A tryptophan on one of the target's strands, with tyrosines and charged side chains around it, is the landmark of this site. The target is a DUF35 domain-containing protein from a Deltaproteobacteria bacterium, and the binder is an antibody Fv with a heavy chain (HC) and a light chain (LC). All structures and outcomes here are computed predictions, not measurements.

Target sequence: MTGDRPEGDEPPAPEPVADRYYRGVISRVYYGSDSGTLRSEATGREYRFKFPFVEIVGPIPRVDGLREGMAVGFDLGWTSKGIRVTLIRVYD

Starting binder: VH: QVQLVESGGGLVKPGGSLRLSCAASGFTISKAEMSWVRQAPGKGLEWVGRIMNEAGEVTTDYAAPVKGRFTFSRDDSKNTLYLQMSSLKTEDTALYYCTTNDPYNPRAKNGLAYWGQGTLVTVSS VL: DIQMTQSPSSLSASVGDRVTITCRASQSIDLLLNWYQQKPGKAPKFLIYAASRLAGGVPSRFRGSGSGTDFTLTISSLQPEDFATYYCQQVLEFPLTFGQGTKVEIK

The two are predicted to dock like this:
């Protein structure tokens, strides 16, 4: 009774991106200025975002793919205008 | 491997000037938020300031005690950060660390992930 | 400026003990709180970010918790390599202030 086991057949899954982000909800989108706000689920604190200071990761990687009420992941960073959202992760 | 190596510390009299260097390897410093943190002998950590690119421009921010006296700059071709200190005071005596966020974990960007070993600045008459 | 106050300033503990260190911010900082470990003669080591997330390579006996103004670092079973000074840092606004440190010493 000998023989190789079939190779493990799943490629390693990418680490889930959601586990590493702050969680928030898009509260406003201003499509004319490529900007908006989101609210942290942890504390309710609102943060601003603005292209090109924000990177959007997801199916439509632009501000016009965002909608109010959308649940997102996000990161923060400092800009010349204060703390801002630097990355928004849009889930499928 | 991310490495940061500080140099240029030494003894200087009050009112003097000194330039610290931080040679970086394993990442491109122009794509990172670089910071200086100092620690006076036997004391805690104190944030000195940071430098980074923001939308194609270099931005810097300094703690109040050093603003106007310290200037950050970098030479991207040498992957090296500089801290120019002037009008030094005895209270600037400290071990000066160069630090950076994690270039390989974007969600930890607000953390000082990698530190050099520090270079000692002693300001004494 | 946001002031960060750690307590206690120092503590003595034995290997195997559960150790708790607190950090209080002078105003709400959401989850924007980091922890660092510093051993004598060494540079600080990044330990925890976003109040509760372990940095790479940090053992699971370290846990962070809290939000707003009150934060806690817990070491569930103290090991010999954990005797160090621990610093919290707020990262909501400049200047990015540190707490005064908590020295953990062997009993």
């Amino acid at each position: 009774m000998t023989g190789d086991r079939p190779e493990g057949d799943e490629p390693p899954a990418p680490e889930p991106v959601a586990d590493r982000y702050y969680r928030g909800v898009i509260s406003r989108v201003y499509y004319g200025s490529d900007s908006g706000t989101l609210r942290s689920e942890a504390t309710g604190r609102e943060y601003r975002f603005k292209f090109p200071f924000v990177e959007i990761v997801g199916p439509i990687p632009r501000v016009d793919g965002l909608r109010e009420g959308m649940a997102v992941g996000f990161d923060l960073g400092w800009t010349s205008k204060g703390i801002r959202v630097t990355l928004i992760r849009v889930y499928d | 491997q991310v490495q940061l190596v500080e140099s240029g510390g030494g003894l200087v009299k009050p009112g003097g000037s000194l330039r610290l260097s931080c040679a970086a390897s394993g990442f491109t410093i122009s794509k990172a938020e670089m910071s200086w943190v100092r620690q006076a002998p036997g004391k805690g950590l104190e944030w000195v300031g940071r430098i980074m690119n923001e939308a194609g421009e270099v931005t810097t921010d300094y703690a109040a005690p050093v603003k106007g006296r310290f200037t950050f700059s970098r030479d991207d071709s040498k992957n090296t950060l500089y801290l120019q200190m002037s009008s030094l005071k005895t209270e600037d005596t400290a071990l000066y660390y160069c630090t950076t966020n994690d270039p390989y974990n974007p969600r930890a960007k607000n953390g000082l992930a990698y530190w050099g070993q520090g270079t000692l600045v002693t300001v004494s008459s | 400026d946001i002031q960060m106050t750690q307590s206690p300033s120092s503590l003595s503990a034995s290997v195997g003990d559960r150790v708790t260190i607190t950090c209080r911010a002078s105003q709400s900082i959401d989850l924007l709180l980091n922890w660092y470990q510093q051993k004598p003669g060494k540079a600080p080591k990044f330990l925890i970010y976003a109040a509760s997330r372990l940095a790479g390579g940090v053992p699971s006996r370290f846990r962070g918790s809290g939000s707003g103004t009150d934060f806690t670092l817990t070491i569930s079973s103290l090991q010999p390599e954990d005797f160090a000074t621990y610093y919290c840092q707020q990262v909501l606004e400049f200047p990015l202030t540190f707490g005064q440190g908590t020295k953990v010493e062997i009993k």

Numbering runs sequentially along each chain. At the start, HC N110 and LC V91, F94 and L96 surround that tryptophan, target W78. LC L31, L32 and A50 lie against target Y22, while LC D30 hydrogen-bonds to target T43 and Y47. Each step mutates the incumbent, the best design so far, and is compared with it.

## Step 1: HC P103

Q: What does P to R at HC position 103, in CDR-H3, do?

A: It brings a large predicted gain and is carried forward. The proline had no steady target contact, and the arginine only grazes target D4 and P6. However, the pose shifts: HC P106 now rests on target Y21, and HC K109 packs against target D75 and forms a salt bridge with it. The benefit may come from a repositioned loop and added positive charge near the target's acidic N-terminal stretch.

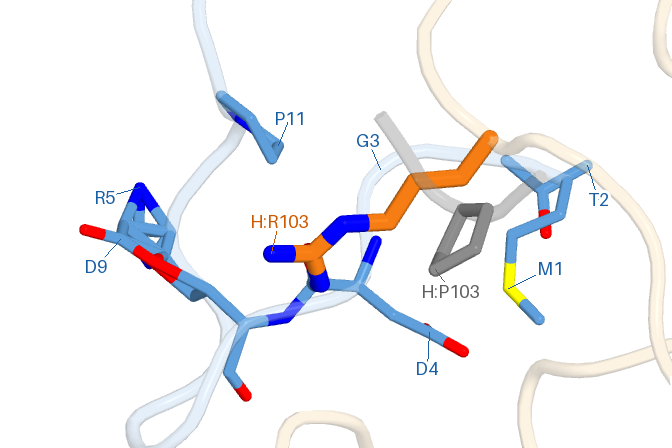
HC P to R at position 103 near target D4, R5 and D9, with the old binder overlaid on the new pose (old side chain gray, new orange, target blue). Throughout, dashed lines are the polar contacts of just the one model drawn; the text follows the consensus of the predictions, so the two can differ.

## Step 2: LC F94

Q: How does F to L at LC position 94, in CDR-L3, fare?

A: It ranks far worse. Both side chains pack on target W78, but leucine is smaller and probably cannot match the broad contact between aromatic rings.

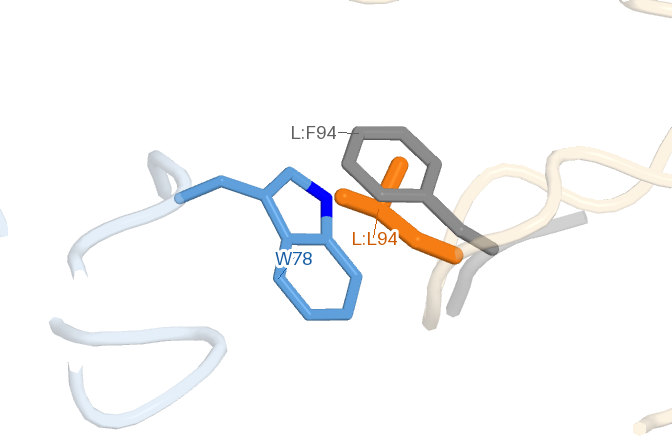
LC F to L at position 94, beside target W78.

## Step 3: HC N110

Q: What follows from N to L at HC position 110, in CDR-H3?

A: It is predicted to be harmless but no improvement, so the incumbent stays. Asparagine packs on target W78, and leucine reaches target L76 too. HC A55 also meets target F53, and HC R107 hydrogen-bonds to the backbone of target Y21. These additions bring no clear advantage.

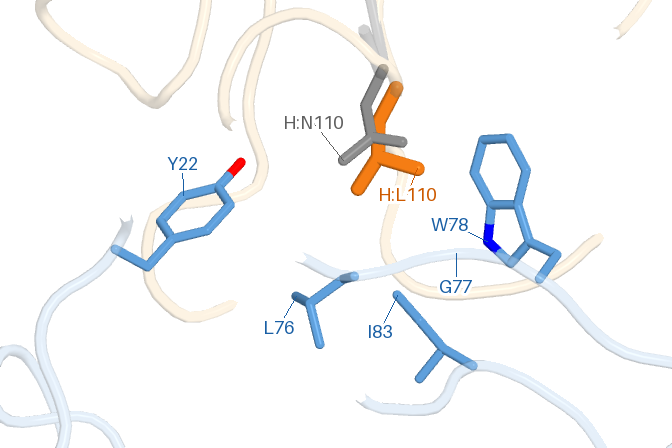
HC N to L at position 110, with target Y22, L76 and W78.

## Step 4: HC R103

Q: What about R to L at HC position 103?

A: Predicted binding is much weaker. Arginine only brushes target D4 and P6, yet with leucine no reliable pose emerges. An uncharged, greasy side chain may be a poor partner for this acidic stretch.

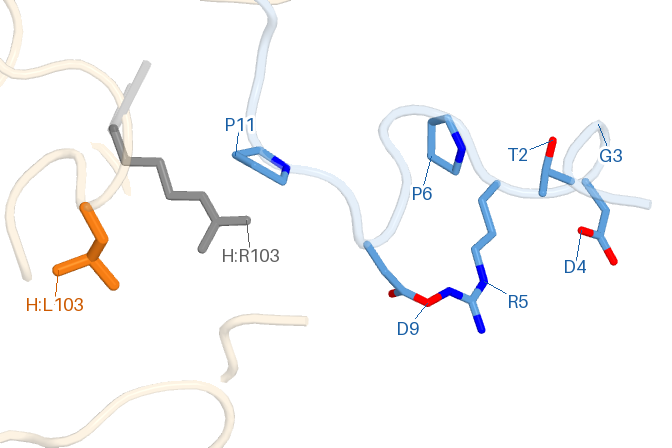
HC R to L at position 103, near target D4, P6 and D9.

## Step 5: HC K109

Q: What happens with K to P at HC position 109, in CDR-H3?

A: The result is a large predicted loss. Lysine packs and pairs its charge with target D75, and hydrogen-bonds to target T86. The proline variant has no dependable pose. Proline cannot make those polar bonds and may also distort the loop.

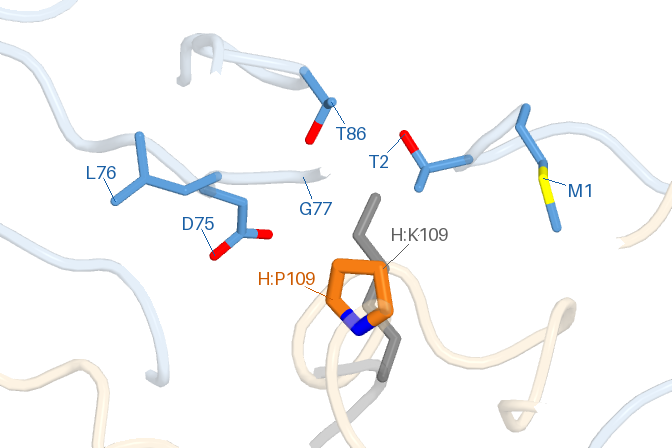
HC K to P at position 109, with target D75 and T86.

## Step 6: LC L31

Q: Where does L to N at LC position 31, in CDR-L1, lead?

A: This variant is expected to be a much weaker binder. Leucine lies against target Y22 and A42, whereas with asparagine the binder cannot be placed confidently. A polar amide probably suits that nonpolar patch badly.

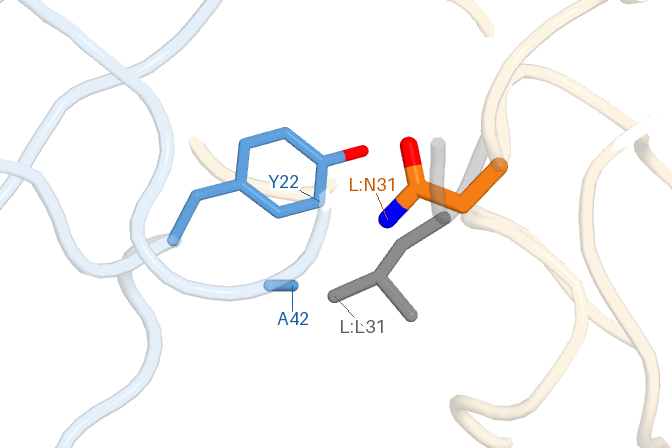
LC L to N at position 31, beside target Y22 and A42.

## Step 7: HC G26

Q: How does G to K at HC position 26, in CDR-H1, compare?

A: It ranks worse. Glycine has no steady target contact, and lysine just skims target E7 and G8. HC E54 gains packing on target S80 and HC R107 a hydrogen bond to the backbone of target Y21, so the contacts do not explain the loss.

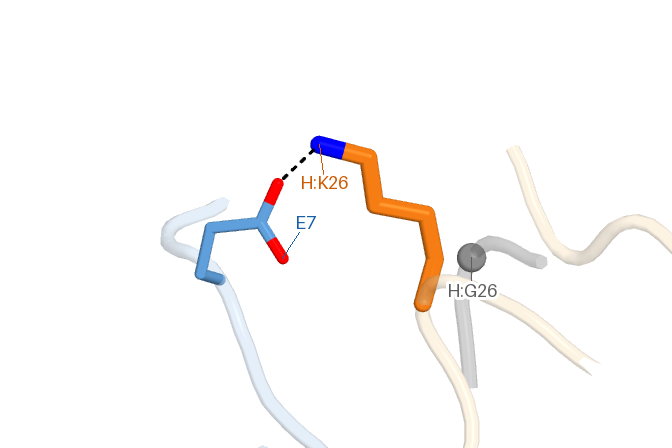
HC G to K at position 26, near target E7.

## Step 8: LC S28

Q: What comes of S to I at LC position 28, in CDR-L1?

A: Predicted binding is weaker. Either residue makes only glancing contact with target R45, so the added hydrophobic bulk finds little to cover. Elsewhere, HC R107 stops packing on target R20, which may contribute.

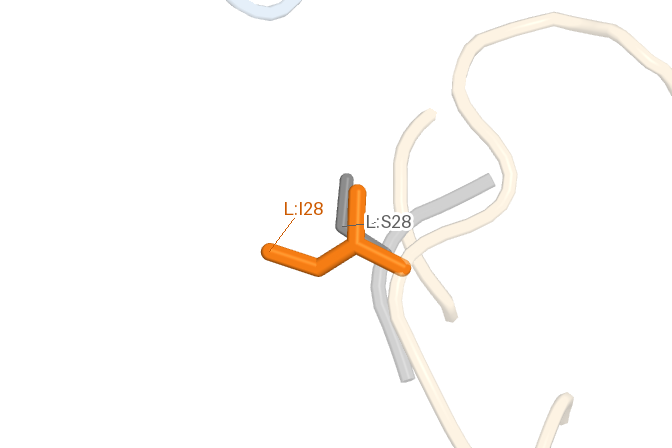
LC S to I at position 28, with no target residue close enough to show.

## Step 9: HC A32

Q: What is the effect of A to W at HC position 32, in CDR-H1?

A: It is predicted to be very harmful. Alanine makes no lasting target contact, and tryptophan leaves the pose uncertain. The large ring may crowd neighboring loops, though no contacts confirm this.

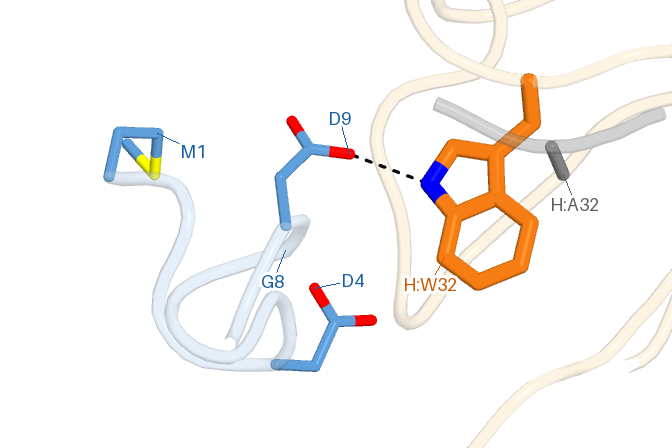
HC A to W at position 32, near target D4, G8 and D9.

## Step 10: HC N105

Q: How does N to D at HC position 105, in CDR-H3, turn out?

A: It produces a large predicted loss. Asparagine grazes target R20, but aspartate forms no salt bridge there, nor any steady contact. The pose shifts, and LC R53 gains a hydrogen bond to the backbone of target D19. Negative charge may be unwelcome near target E15.

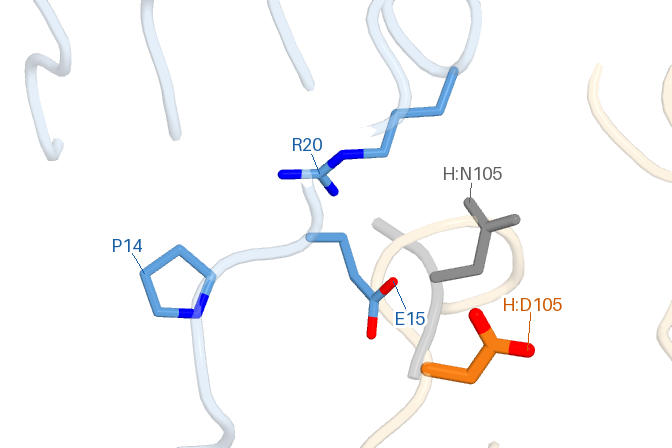
HC N to D at position 105, with target P14, E15 and R20.

## Step 11: HC G26

Q: What does G to T at HC position 26 do?

A: The design ranks far worse. Threonine lightly touches target G8 and D9 where glycine made no steady contact, and HC R103 gains a salt bridge to target D9. The loss may instead arise within CDR-H1, since glycine permits backbone shapes that other residues resist.

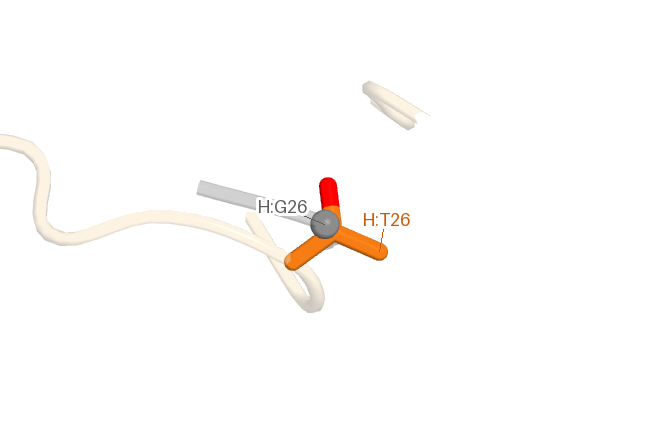
HC G to T at position 26, with no target residue within drawing range.

## Step 12: HC R103

Q: How does R to N at HC position 103 fare?

A: A weaker binder is expected. Asparagine loses the light touch on target D4 and P6. HC E54 gains packing on target S80, but HC P106 leaves target Y21, and HC K109 loses its packing and salt bridge with target D75. Those lost contacts arrived with the arginine, suggesting that it supports the loop's placement.

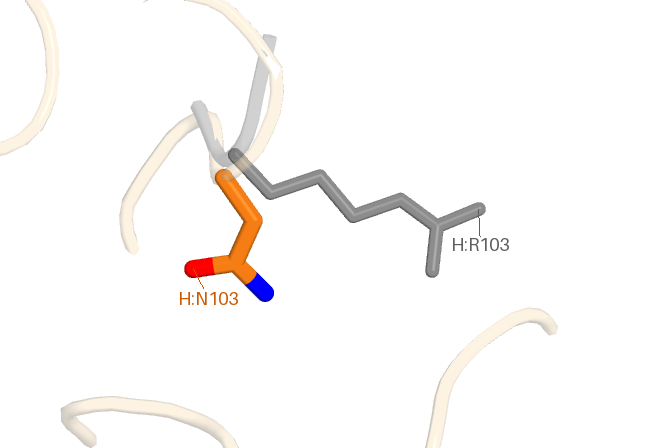
HC R to N at position 103, with the old binder overlaid on the new pose and no target residue close enough to show.

## Step 13: HC G26

Q: What follows from G to L at HC position 26?

A: Predicted binding is much weaker. Leucine adds only a faint touch on target G8. Charged, polar and hydrophobic replacements have all lost here, which points to a backbone preference for glycine.

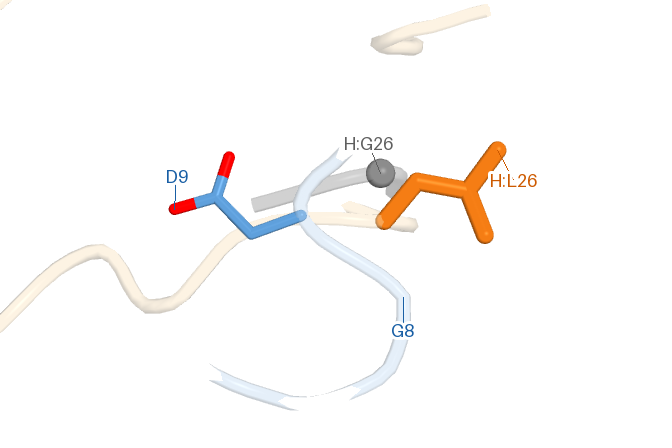
HC G to L at position 26, near target G8 and D9.

## Step 14: HC N105

Q: What happens with N to I at HC position 105?

A: It ranks better and joins the incumbent. Isoleucine gives up the faint contact with target R20 without finding another, and HC K109 stops packing on target D75. The contacts do not account for the gain. An uncharged, branched side chain may help shape CDR-H3 in a way that aspartate does not.

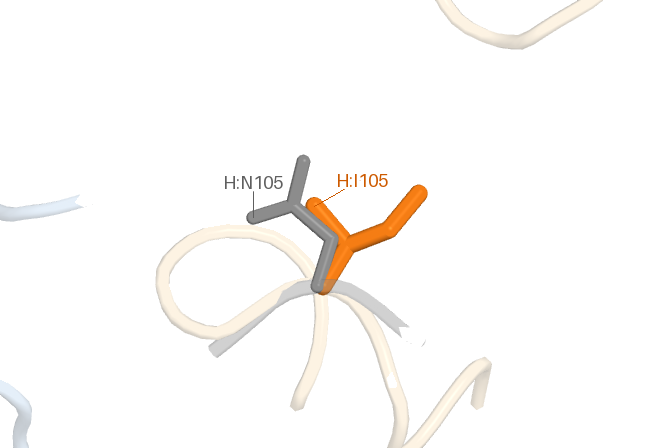
HC N to I at position 105, with the old binder overlaid on the new pose and no target residue near enough to draw.

## Step 15: LC L31

Q: What about L to I at LC position 31?

A: This is a predicted loss. Isoleucine keeps target Y22 but misses target A42, and LC A50 also loses target Y22. HC R107 swaps its hydrogen bond to the backbone of target R20 for one made by its own backbone. Considering the asparagine result too, this patch seems to need leucine's shape as well as its hydrophobicity.

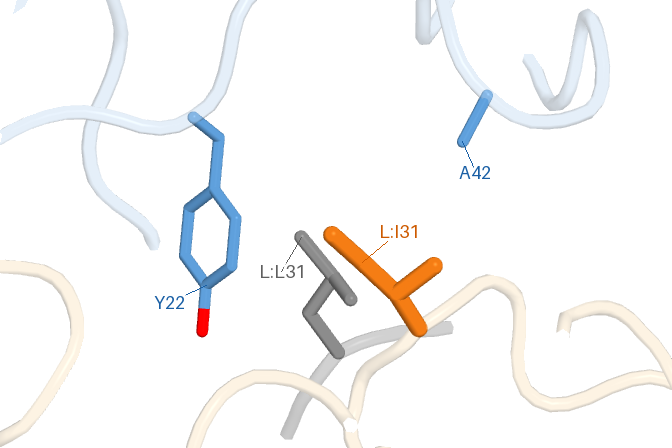
LC L to I at position 31, beside target Y22 and A42.

## Step 16: HC N110

Q: How does N to L at HC position 110 fare in the current incumbent?

A: It is predicted to be helpful and is kept. Asparagine now only skims target L76 and W78, whereas leucine packs on W78. The pose shifts, and LC R53 gains a salt bridge with target E15. The same mutation was neutral in step 3, before HC I105 arrived. Leucine may help now because asparagine's own packing has loosened.

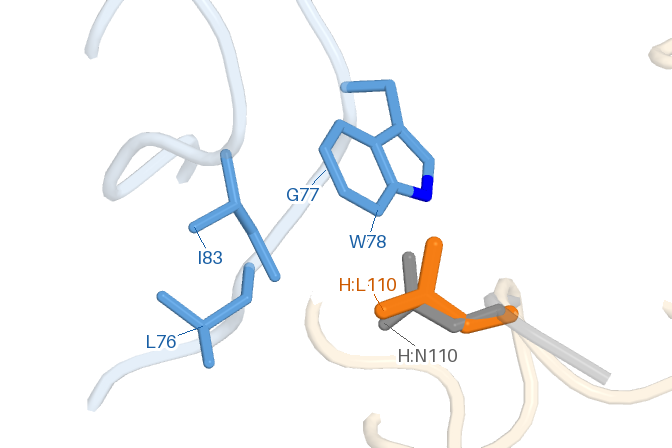
HC N to L at position 110, with target L76, G77, W78 and I83.

## Step 17: LC D30

Q: What is the effect of D to L at LC position 30, in CDR-L1?

A: The design ranks far worse. Leucine retains packing on target T43 and R45 but cannot make aspartate's hydrogen bonds to target S40, T43 and Y47. The pose shifts, pulling LC L31 off target Y22 and A42, and LC L32 off Y22. New packing by HC E33 and LC V91 on target W78, and by HC K109 on target D75, does not compensate. The aspartate probably anchors CDR-L1.

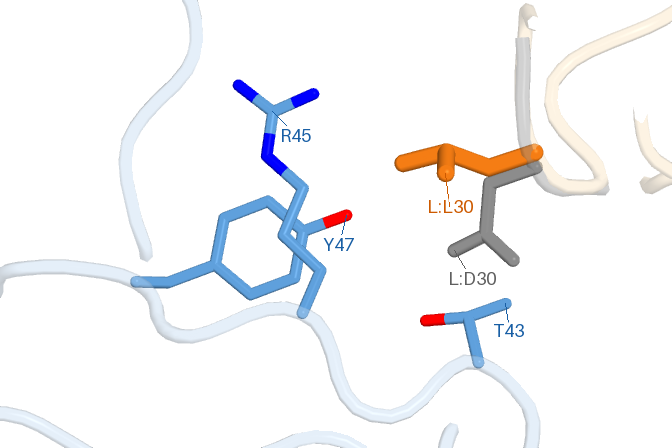
LC D to L at position 30 near target T43, R45 and Y47, with the old binder overlaid on the new pose.

## Step 18: HC R103

Q: What comes of R to K at HC position 103?

A: Predicted binding is essentially unchanged, so arginine stays. It grazes target D4, while lysine has no steady contact. Since leucine and asparagine both lost, a long, positive side chain seems to matter more than any particular contact.

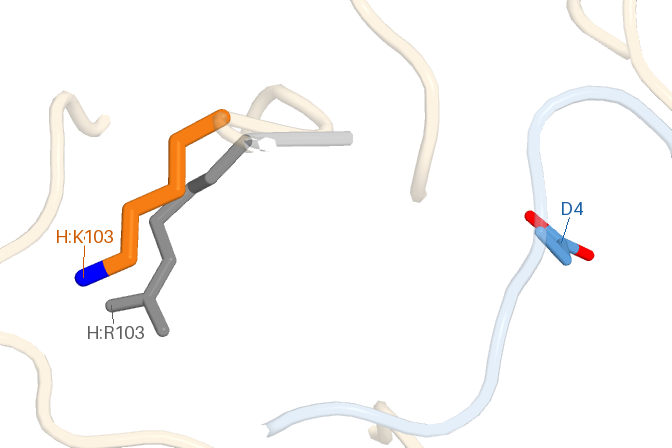
HC R to K at position 103, near target D4.

## What the target wants

The best design carries P to R at position 103, N to I at position 105 and N to L at position 110, all in HC CDR-H3. It ranks far better than the start, with a confidently predicted interface.

Final binder: VH: QVQLVESGGGLVKPGGSLRLSCAASGFTISKAEMSWVRQAPGKGLEWVGRIMNEAGEVTTDYAAPVKGRFTFSRDDSKNTLYLQMSSLKTEDTALYYCTTNDRYIPRAKLGLAYWGQGTLVTVSS VL: DIQMTQSPSSLSASVGDRVTITCRASQSIDLLLNWYQQKPGKAPKFLIYAASRLAGGVPSRFRGSGSGTDFTLTISSLQPEDFATYYCQQVLEFPLTFGQGTKVEIK

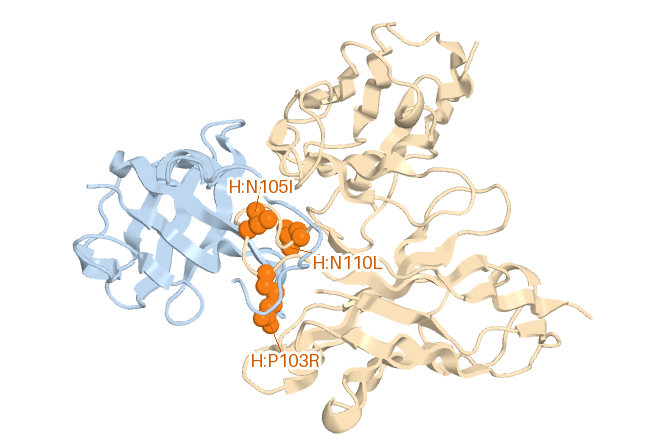
The whole final complex, with the target pale blue, the binder pale orange and the mutated side chains as orange spheres.

The predictions favor hydrophobic cover for target W78, with aromatic LC F94 alongside LC L96 and, once HC I105 is present, HC L110. They favor leucine at LC 31 against target Y22 and A42, and aspartate at LC 30 for the hydroxyls of target S40, T43 and Y47.

Positive side chains meet the target's acids: HC K109 pairs with target D75, while HC R107 and LC R53, both untested by mutation, pair with target E15. HC 103 does best with arginine or lysine and HC 105 with isoleucine, although neither position makes firm direct contact.

The predictions argue against replacing HC G26, adding bulk at HC 32 or LC 28, and placing aspartate at HC 105 or proline at HC 109. They also disfavor trading the ring at LC 94 or the hydrogen bonds at LC 30 for plain aliphatic packing.